# Mutating a nanobody against arabinose 5-phosphate isomerase KpsF

Target, bacterial arabinose 5-phosphate isomerase KpsF: MRLRDLMTRDLPSAAPDDTIGEAARKMVAGDVKALPVCAEGRLVGILTDWDVTRAVAASASPTTEPVARWMSEQPVAAPPDALLTDASELMAQYQIHHLPVVRDGMVEGMVHLDVDWNRLGEAGMPAPSFQSRI

Starting nanobody, numbered sequentially along the chain: QVQLQESGGGLVQAGGSLRLSCAASGSIAGINSAGWYRQAPGKQRELVAHSNSDGETTYADSVKGRFTISRDNAKNTVYLQMNSLKPEDTAVYYCNALIELLTGPLVLYWGQGTQVTVSS

In silico complex, binder last:
């Protein structure tokens, strides 16, 4: 099973100069908790709902604060040919819930991993418990 | 411990040339893709040039024909040759790259930026 076989395609993305409010609306409209941040389709960062929450907690204006100020600038990513099992281990190792799938810098999709390992009963898979994103 | 280090910026007269370098250091397997961006004061950061893993390149219209992105995979270094510079090219130039770590993941890194100033 490779990432291209199961990744979410046609997902919303943010531009670095989008406002935090616009990004939040994209998350709600798309029913997603993270947006890849792209410049002309190329990955430049990632913004999560937690990043939006941090901005609000810091009294950032949702109508003026840019995504670029709050995004993670060092996202971990994987190619479409990566195995799901390797990607799952990677996401557990980096304690992330959202993995951009990129080819030549272009975002082709996103993988979201459920992190309740105890309910899945899988031996050998670490349970992520991380609050901060990439 | 991976870092991208930019160099080669400076002051140049209009019509002149500069070559920017972006060297990746640390425990890396290689550079997957890389790009150059620029940001002038009060403006948004914009893509200037991008090189994918197979060497295909893309340029912003404003620099096409004047700038050339290239890379030396043996040195883990990305270059931007900037010719026929104009005052409107004045900006801080940033590189970024999707880096293959020795442990297997791709991680995006940004350089610190280098100032390019083109005087008339």
């Amino acid at each position: 099973m490779r990432l291209r076989d199961l990744m979410t395609r046609d997902l919303p993305s943010a531009a670095p100069d989008d406002t935090i409010g616009e990004a939040a609306r994209k998350m709600v409209a798309g029913d997603v908790k993270a947006l890849p941040v792209c410049a002309e389709g190329r990955l430049v960062g990632i913004l999560t709902d937690w990043d939006v929450t941090r901005a609000v907690a810091a009294s950032a204006s949702p109508t003026t604060e840019p995504v670029a100020r709050w995004m993670s600038e060092q996202p971990v990513a994987a190619p479409p040919d990566a195995l799901l099992t390797d990607a799952s281990e990677l996401m557990a190792q980096y304690q992330i819930h959202h993995l951009p799938v990129v080819r030549d810098g272009m975002v082709e999709g996103m993988v979201h991993l459920d992190v309740d390992w105890n309910r899945l009963g899988e031996a050998g898979m670490p349970a992520p418990s991380f609050q901060s994103r990439i | 411990q991976v870092q991208l280090q930019e160099s080669g910026g400076g002051l140049v007269q209009a019509g002149g040339s500069l070559r920017l370098s972006c060297a990746a250091s640390g425990s890396i397997a290689g550079i997957n893709s890389a790009g150059w961006y620029r940001q002038a004061p009060g403006k948004q950061r914009e893509l200037v040039a991008h090189s994918n893993s197979d060497g295909e390149t893309t340029y912003a219209d404003s620099v096409k024909g004047r700038f050339t992105i290239s890379r030396d995979n043996a040195k883990n270094t990305v270059y931007l040759q900037m010719n026929s510079l104009k005052p409107e090219d004045t900006a801080v130039y940033y590189c970024n790259a999707l880096i293959e770590l020795l442990t297997g993941p791709l991680v995006l890194y940004w350089g610190q930026g280098t100032q390019v100033t083109v005087s008339s």

All structures and binding effects described here were predicted, and none was measured.

## L98->V

The first mutant, L98->V, came out behind the starting nanobody in the prediction. In CDR3, L98 had only grazed target V102 and G105. The shorter valine may have fallen out of reach, but the mutant could not be placed reliably. The starting sequence remained the template, the best design so far on which each mutant was built.

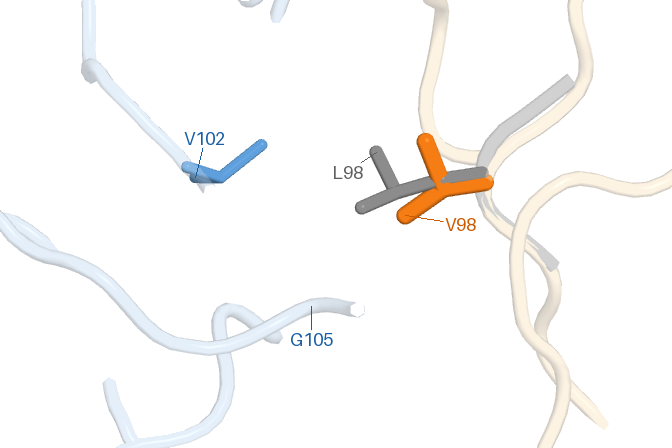
L98->V beside target V102 and G105, with the old side chain gray, the new one orange and the target residues blue. Only one of the repeated predictions is pictured each time, with dashes for its possible hydrogen bonds; the text goes by what most predictions agree on, which may be fewer bonds.

## Y109->T

Computed binding went down with Y109->T. This CDR3 tyrosine had rested against target Q74, and threonine offers much less surface for a glutamine to lie on. That explanation was tentative, since the mutant's position on the target was uncertain.

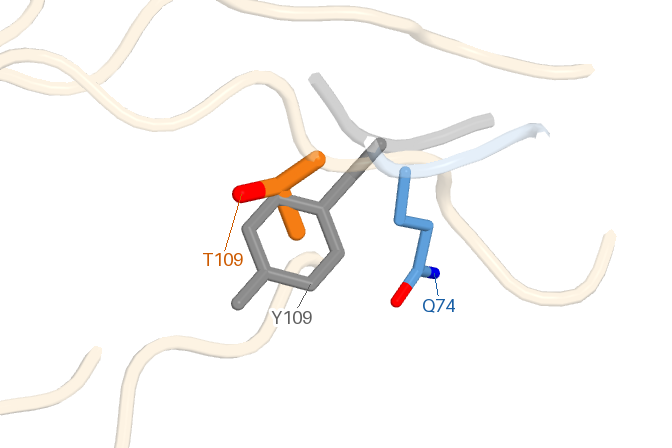
Y109->T next to target Q74.

## N96->L/V107->I

The CDR3 pair N96->L/V107->I underperformed in silico. In the template, N96 had brushed target L43 and V44, while V107 had packed against target Q74 and V76. Both mutations added hydrophobic surface, but without a dependable model of the complex or separate mutants, neither could be blamed individually.

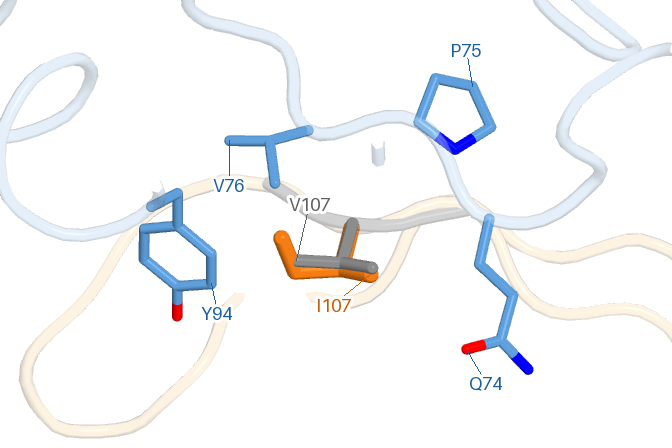
V107->I laid onto the template's pose, near target Q74, P75, V76 and Y94.

## N52->I

N52->I, in CDR2, was expected to hurt. The asparagine had sat against target D104, and isoleucine would put a purely nonpolar group beside that carboxylate. Such a mismatch was a plausible cause, although no trustworthy bound structure emerged to confirm it.

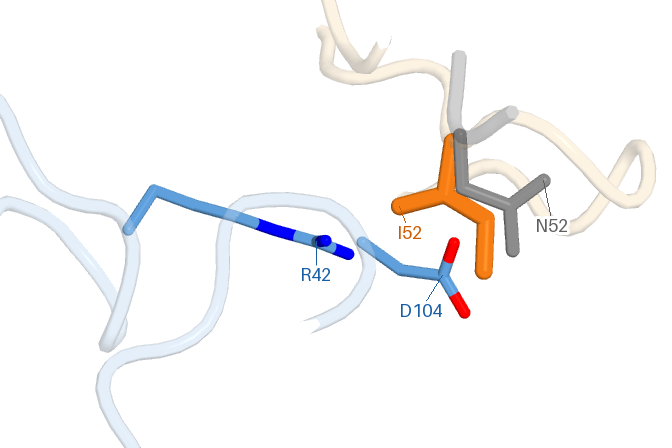
N52->I with target R42 and D104.

## Y109->S

The Y109->S mutant was expected to be a weaker binder than the template, and its placement was unresolved. Serine, like threonine, kept a hydroxyl but gave up the ring that had met target Q74. Together, the two results suggested that the ring was the useful part.

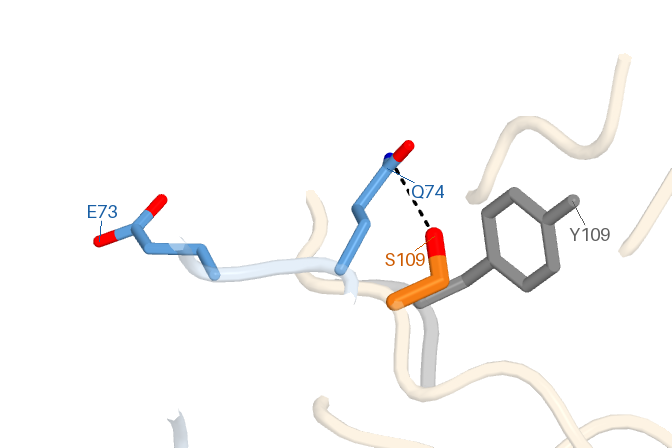
Y109->S near target E73 and Q74.

## S33->P

With S33->P in CDR1, computed binding fell. Serine had lain against target D104. Proline removes both the hydroxyl and the backbone NH and restricts the chain's shape. Any of these could have mattered, but the modelled complex was too uncertain to tell.

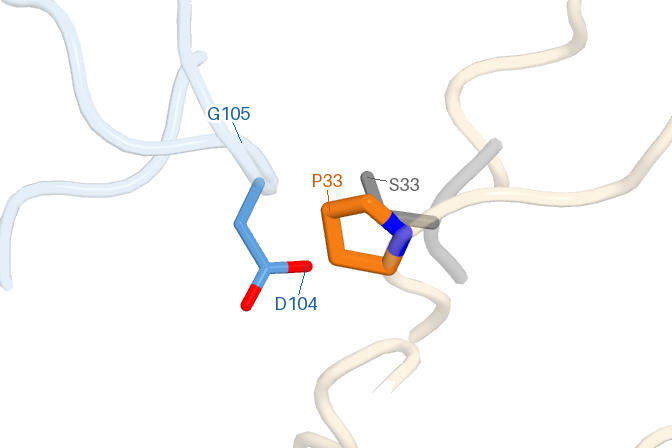
S33->P beside target D104 and G105.

## P105->K

P105->K came out behind in the prediction. The CDR3 proline had leaned on L90 and Y94, both in a target helix. A charged lysine probably suited this largely hydrophobic patch poorly, though its own contacts could not be established.

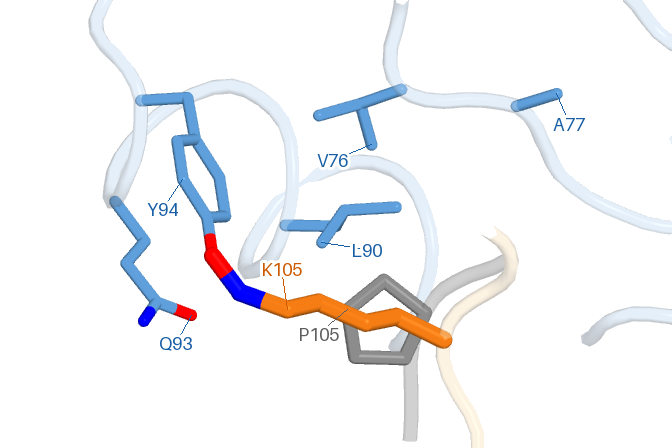
P105->K among target V76, A77, L90, Q93 and Y94.

## S33->Y/S53->A

The double mutant S33->Y/S53->A underperformed the template in silico and yielded no reliable pose. Both serines had contacted target D104, with S53 in CDR2 forming side-chain and backbone hydrogen bonds. Alanine removed a bonding hydroxyl and tyrosine may have crowded the loop, but the two effects could not be separated.

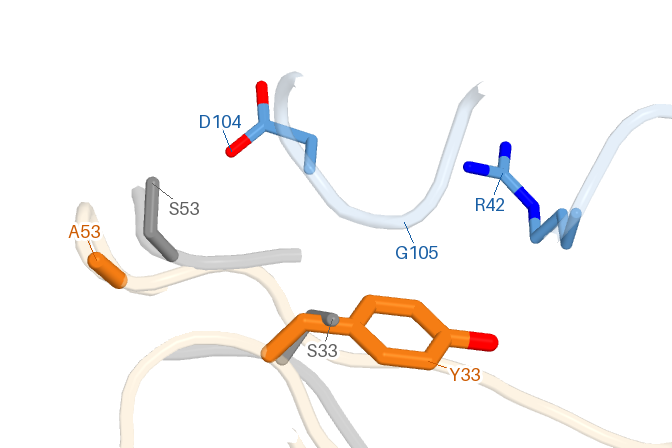
S33->Y/S53->A with target R42, D104 and G105.

## L101->Y

L101->Y left computed binding about the same. The CDR3 leucine had only skimmed target Y94, and tyrosine found no lasting contact. Binder V107 also lost its packing against target V76. Position 101 appeared to contribute little, and the mutation was not carried forward.

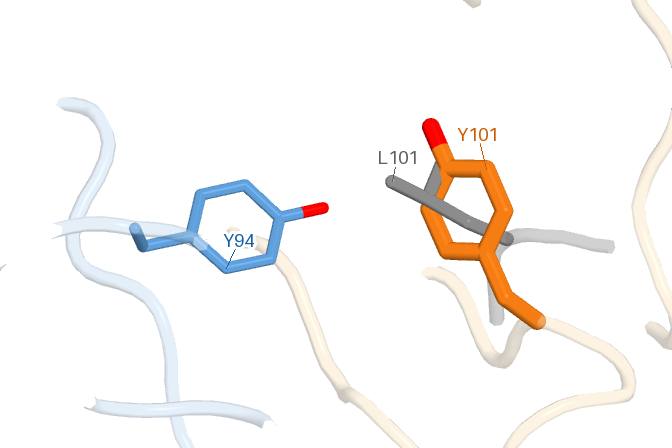
L101->Y near target Y94.

## L108->N

The mutation L108->N was expected to hurt. In CDR3, L108 had packed against target V44 and P75 while its backbone hydrogen-bonded to that of P75. Asparagine is similar in size but polar, so it probably matched these nonpolar neighbours less well. Where the mutant would sit remained unclear.

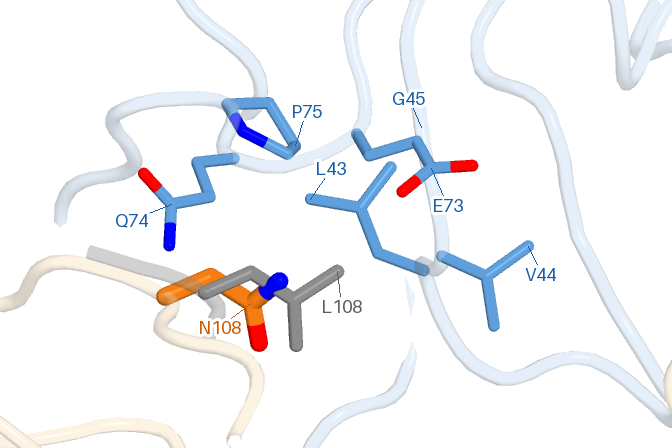
L108->N with target V44, P75 and their neighbours.

## L108->F

Computed binding dropped sharply with L108->F, and no convincing complex was obtained. Phenylalanine preserved the hydrophobic character of the leucine that had met target V44 and P75, but it is larger and more rigid. Read alongside the asparagine mutant, this suggested a site sensitive to shape as well as polarity.

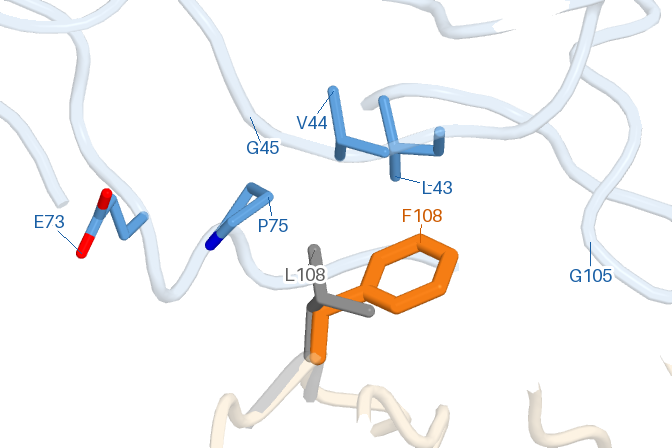
L108->F laid onto the template's pose, near target L43, V44, P75 and G105.

## L98->I

L98->I was expected to give a weaker binder. Leucine's contact with target V102 and G105 had been slight, and the mutant could not be positioned with confidence, so contacts explained little. Isoleucine and valine both branch next to the backbone, a shape that may have fitted poorly here.

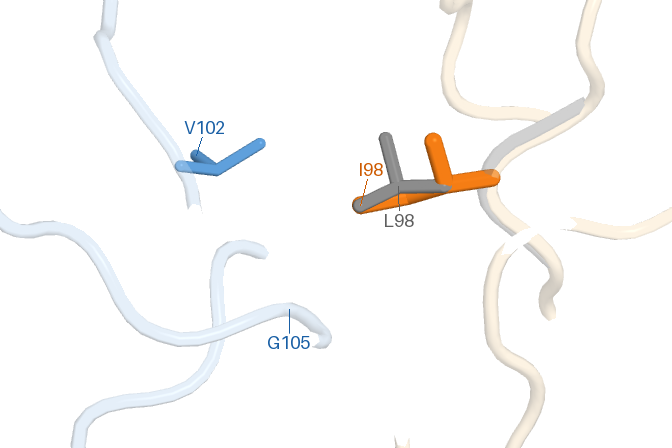
L98->I laid onto the template's pose, beside target V102 and G105.

## P105->L

P105->L came out far ahead in the prediction. Where proline had touched target L90 and Y94, leucine packed against target V76 and L90, and binder T103 gained a contact with L90 as well. A flexible, nonpolar side chain plausibly settled between the target's strand and helix in a way that neither proline nor charged lysine could. This mutant became the template.

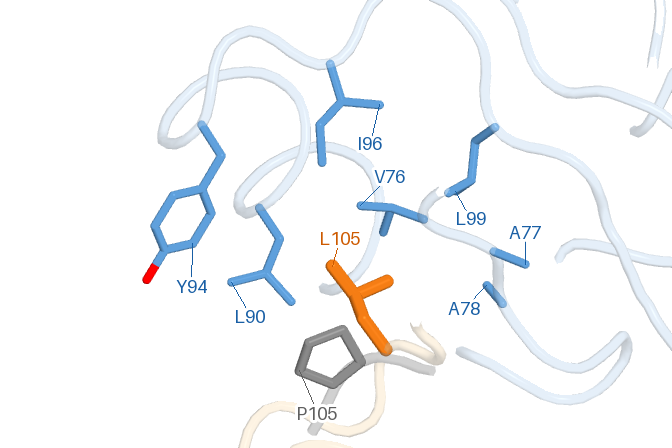
P105->L among target V76, L90, Y94 and nearby residues.

## H50->F/G104->I

H50->F/G104->I outperformed the new template in silico. In CDR2, phenylalanine kept histidine's packing against target R42 but gave up its hydrogen bond. In CDR3, glycine had scarcely reached target P79, whereas isoleucine lay against target A82, D86 and L90.

Elsewhere, binder S53 lost its backbone hydrogen bond to target D104, and binder T103 and L105 lost contact with target L90 and V76, respectively. The isoleucine's added packing may have outweighed these losses, but neither mutation was tested alone. Both were carried forward.

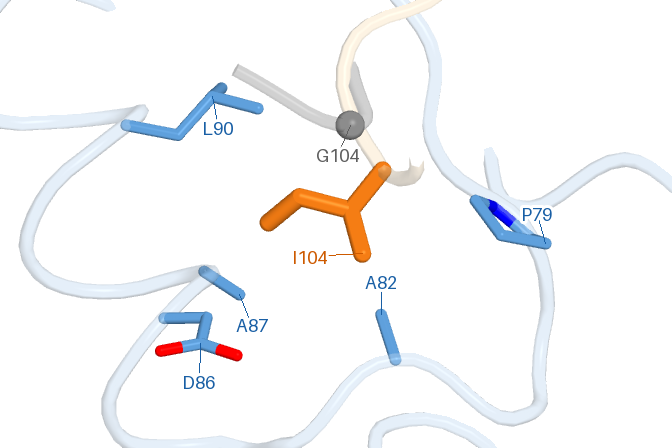
G104->I with target P79, A82, D86, A87 and L90.

## L102->A

Computed binding went up with L102->A. Neither leucine nor alanine at this CDR3 position held a steady contact with the target, so the contacts did not explain the gain. An indirect effect on the loop's shape was one possibility. The alanine joined the template.

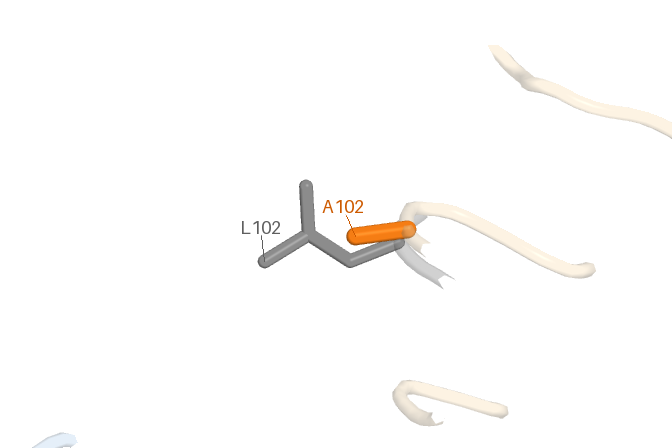
L102->A, with no target residue close enough to be drawn.

## A34->G/T58->N

Together, A34->G/T58->N were expected to hurt. In CDR2, T58 had hydrogen-bonded to target R42, which asparagine hardly reached. Binder L47 also lost its packing against R42, as did binder F50 against target G105. Position 34 in CDR1 had no steady contact before or after. A looser hold on R42 was a likely cause, although added flexibility from glycine could not be excluded. Neither mutation was kept.

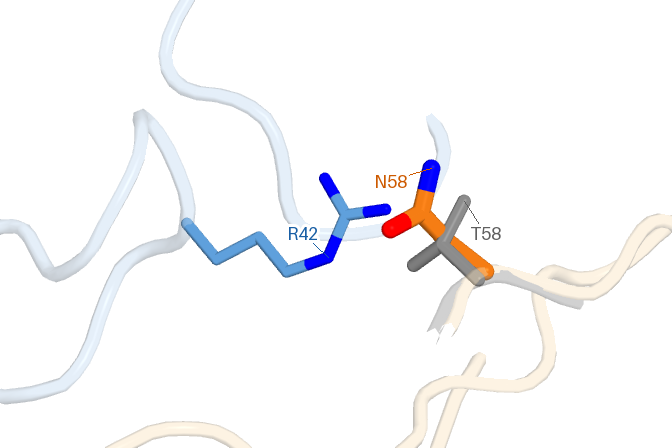
T58->N beside target R42.

## L98->F/L101->I

L98->F/L101->I fell far behind the template in the prediction. L98 by now packed against target V102, and phenylalanine reached both V102 and L43, while position 101 stayed without a lasting contact. Binder L105 regained target V76, and binder D54 no longer lay near the like charge of target D104.

However, binder L47 lost its contact with target E40, and binder T58 lost its hydrogen bond to target R42. The larger ring may have shifted the nanobody, though its effect was not isolated. New contacts did not guarantee a better outcome, and the template stayed unchanged.

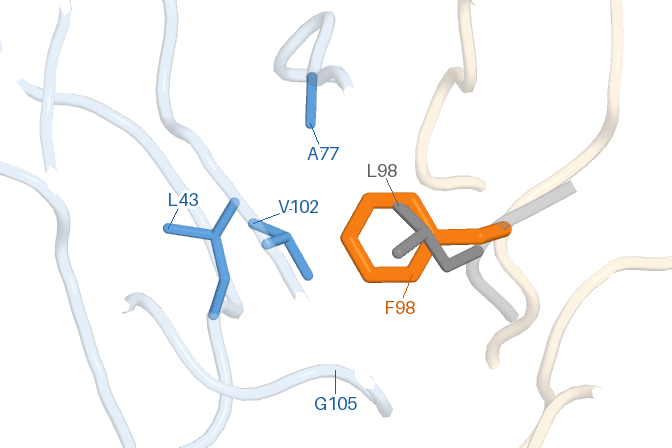
L98->F with target L43, A77, V102 and G105.

## L105->Y

The L105->Y mutant was expected to be a much weaker binder. In the template, leucine had packed against target L90 and Y94, whereas tyrosine met D86 and L90. Binder L98 lost target V102, and binder L106 lost target A78. The bulky, polar-tipped ring probably could not occupy leucine's place and disturbed the rest of CDR3. It was not adopted.

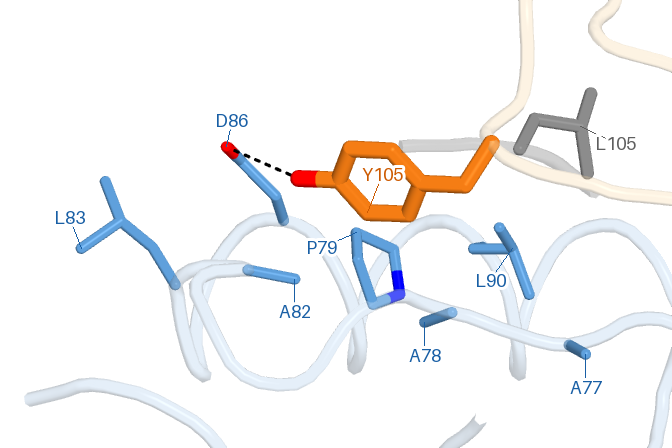
L105->Y near target A78, D86, L90 and surrounding residues.

## The final design

The best design overall carried H50->F/L102->A/G104->I/P105->L. It far outperformed the starting nanobody in silico, and its interface was predicted with confidence.

Final sequence: QVQLQESGGGLVQAGGSLRLSCAASGSIAGINSAGWYRQAPGKQRELVAFSNSDGETTYADSVKGRFTISRDNAKNTVYLQMNSLKPEDTAVYYCNALIELATILLVLYWGQGTQVTVSS

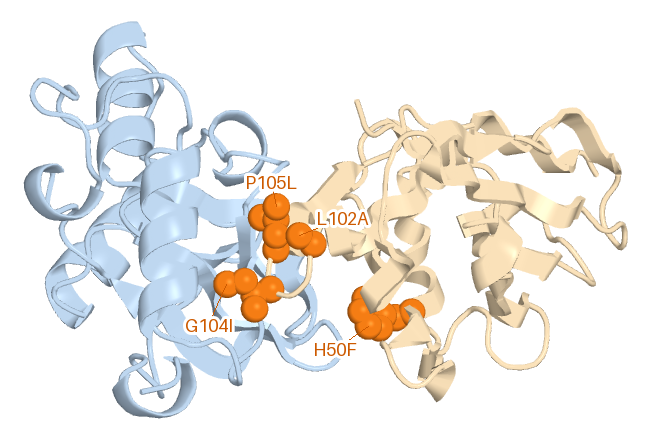
The whole final complex, with the target pale blue, the binder pale orange and the side chains that differ from the start as orange spheres.

## What KpsF wanted from a binder

The predictions favored a hydrophobic CDR3 held by backbone hydrogen bonds, from binder L106 to target A77 and from binder L108 to target P75. Leucine was the best residue tried at binder position 105, against target L90 and Y94, and at 108, against target V44 and P75. It was also preferred at 98, beside target V102, while tyrosine was preferred at 109, against target Q74. Binder I104 extended the packing along the target helix, although it was favored only as a pair with F50. Alanine beat leucine at binder position 102 without a steady contact.

Around this core, the predictions favored polar partners for charged target residues: binder N52 and S53 at D104, and binder T58 at R42, where binder L47 and F50 also packed. In the framework, Y37 and W110 met target V44, and Q44 hydrogen-bonded to target D17, but these were never varied.

The changes to avoid, according to the predictions, were lysine at binder position 105, asparagine at 108, valine or isoleucine at 98, small side chains at 109, proline at 33 and isoleucine at 52. The largest computed losses came with aromatic rings in place of leucine at 105, at 108 and, in a double mutant, at 98. These sites appeared to need a nonpolar side chain of matching shape more than extra bulk.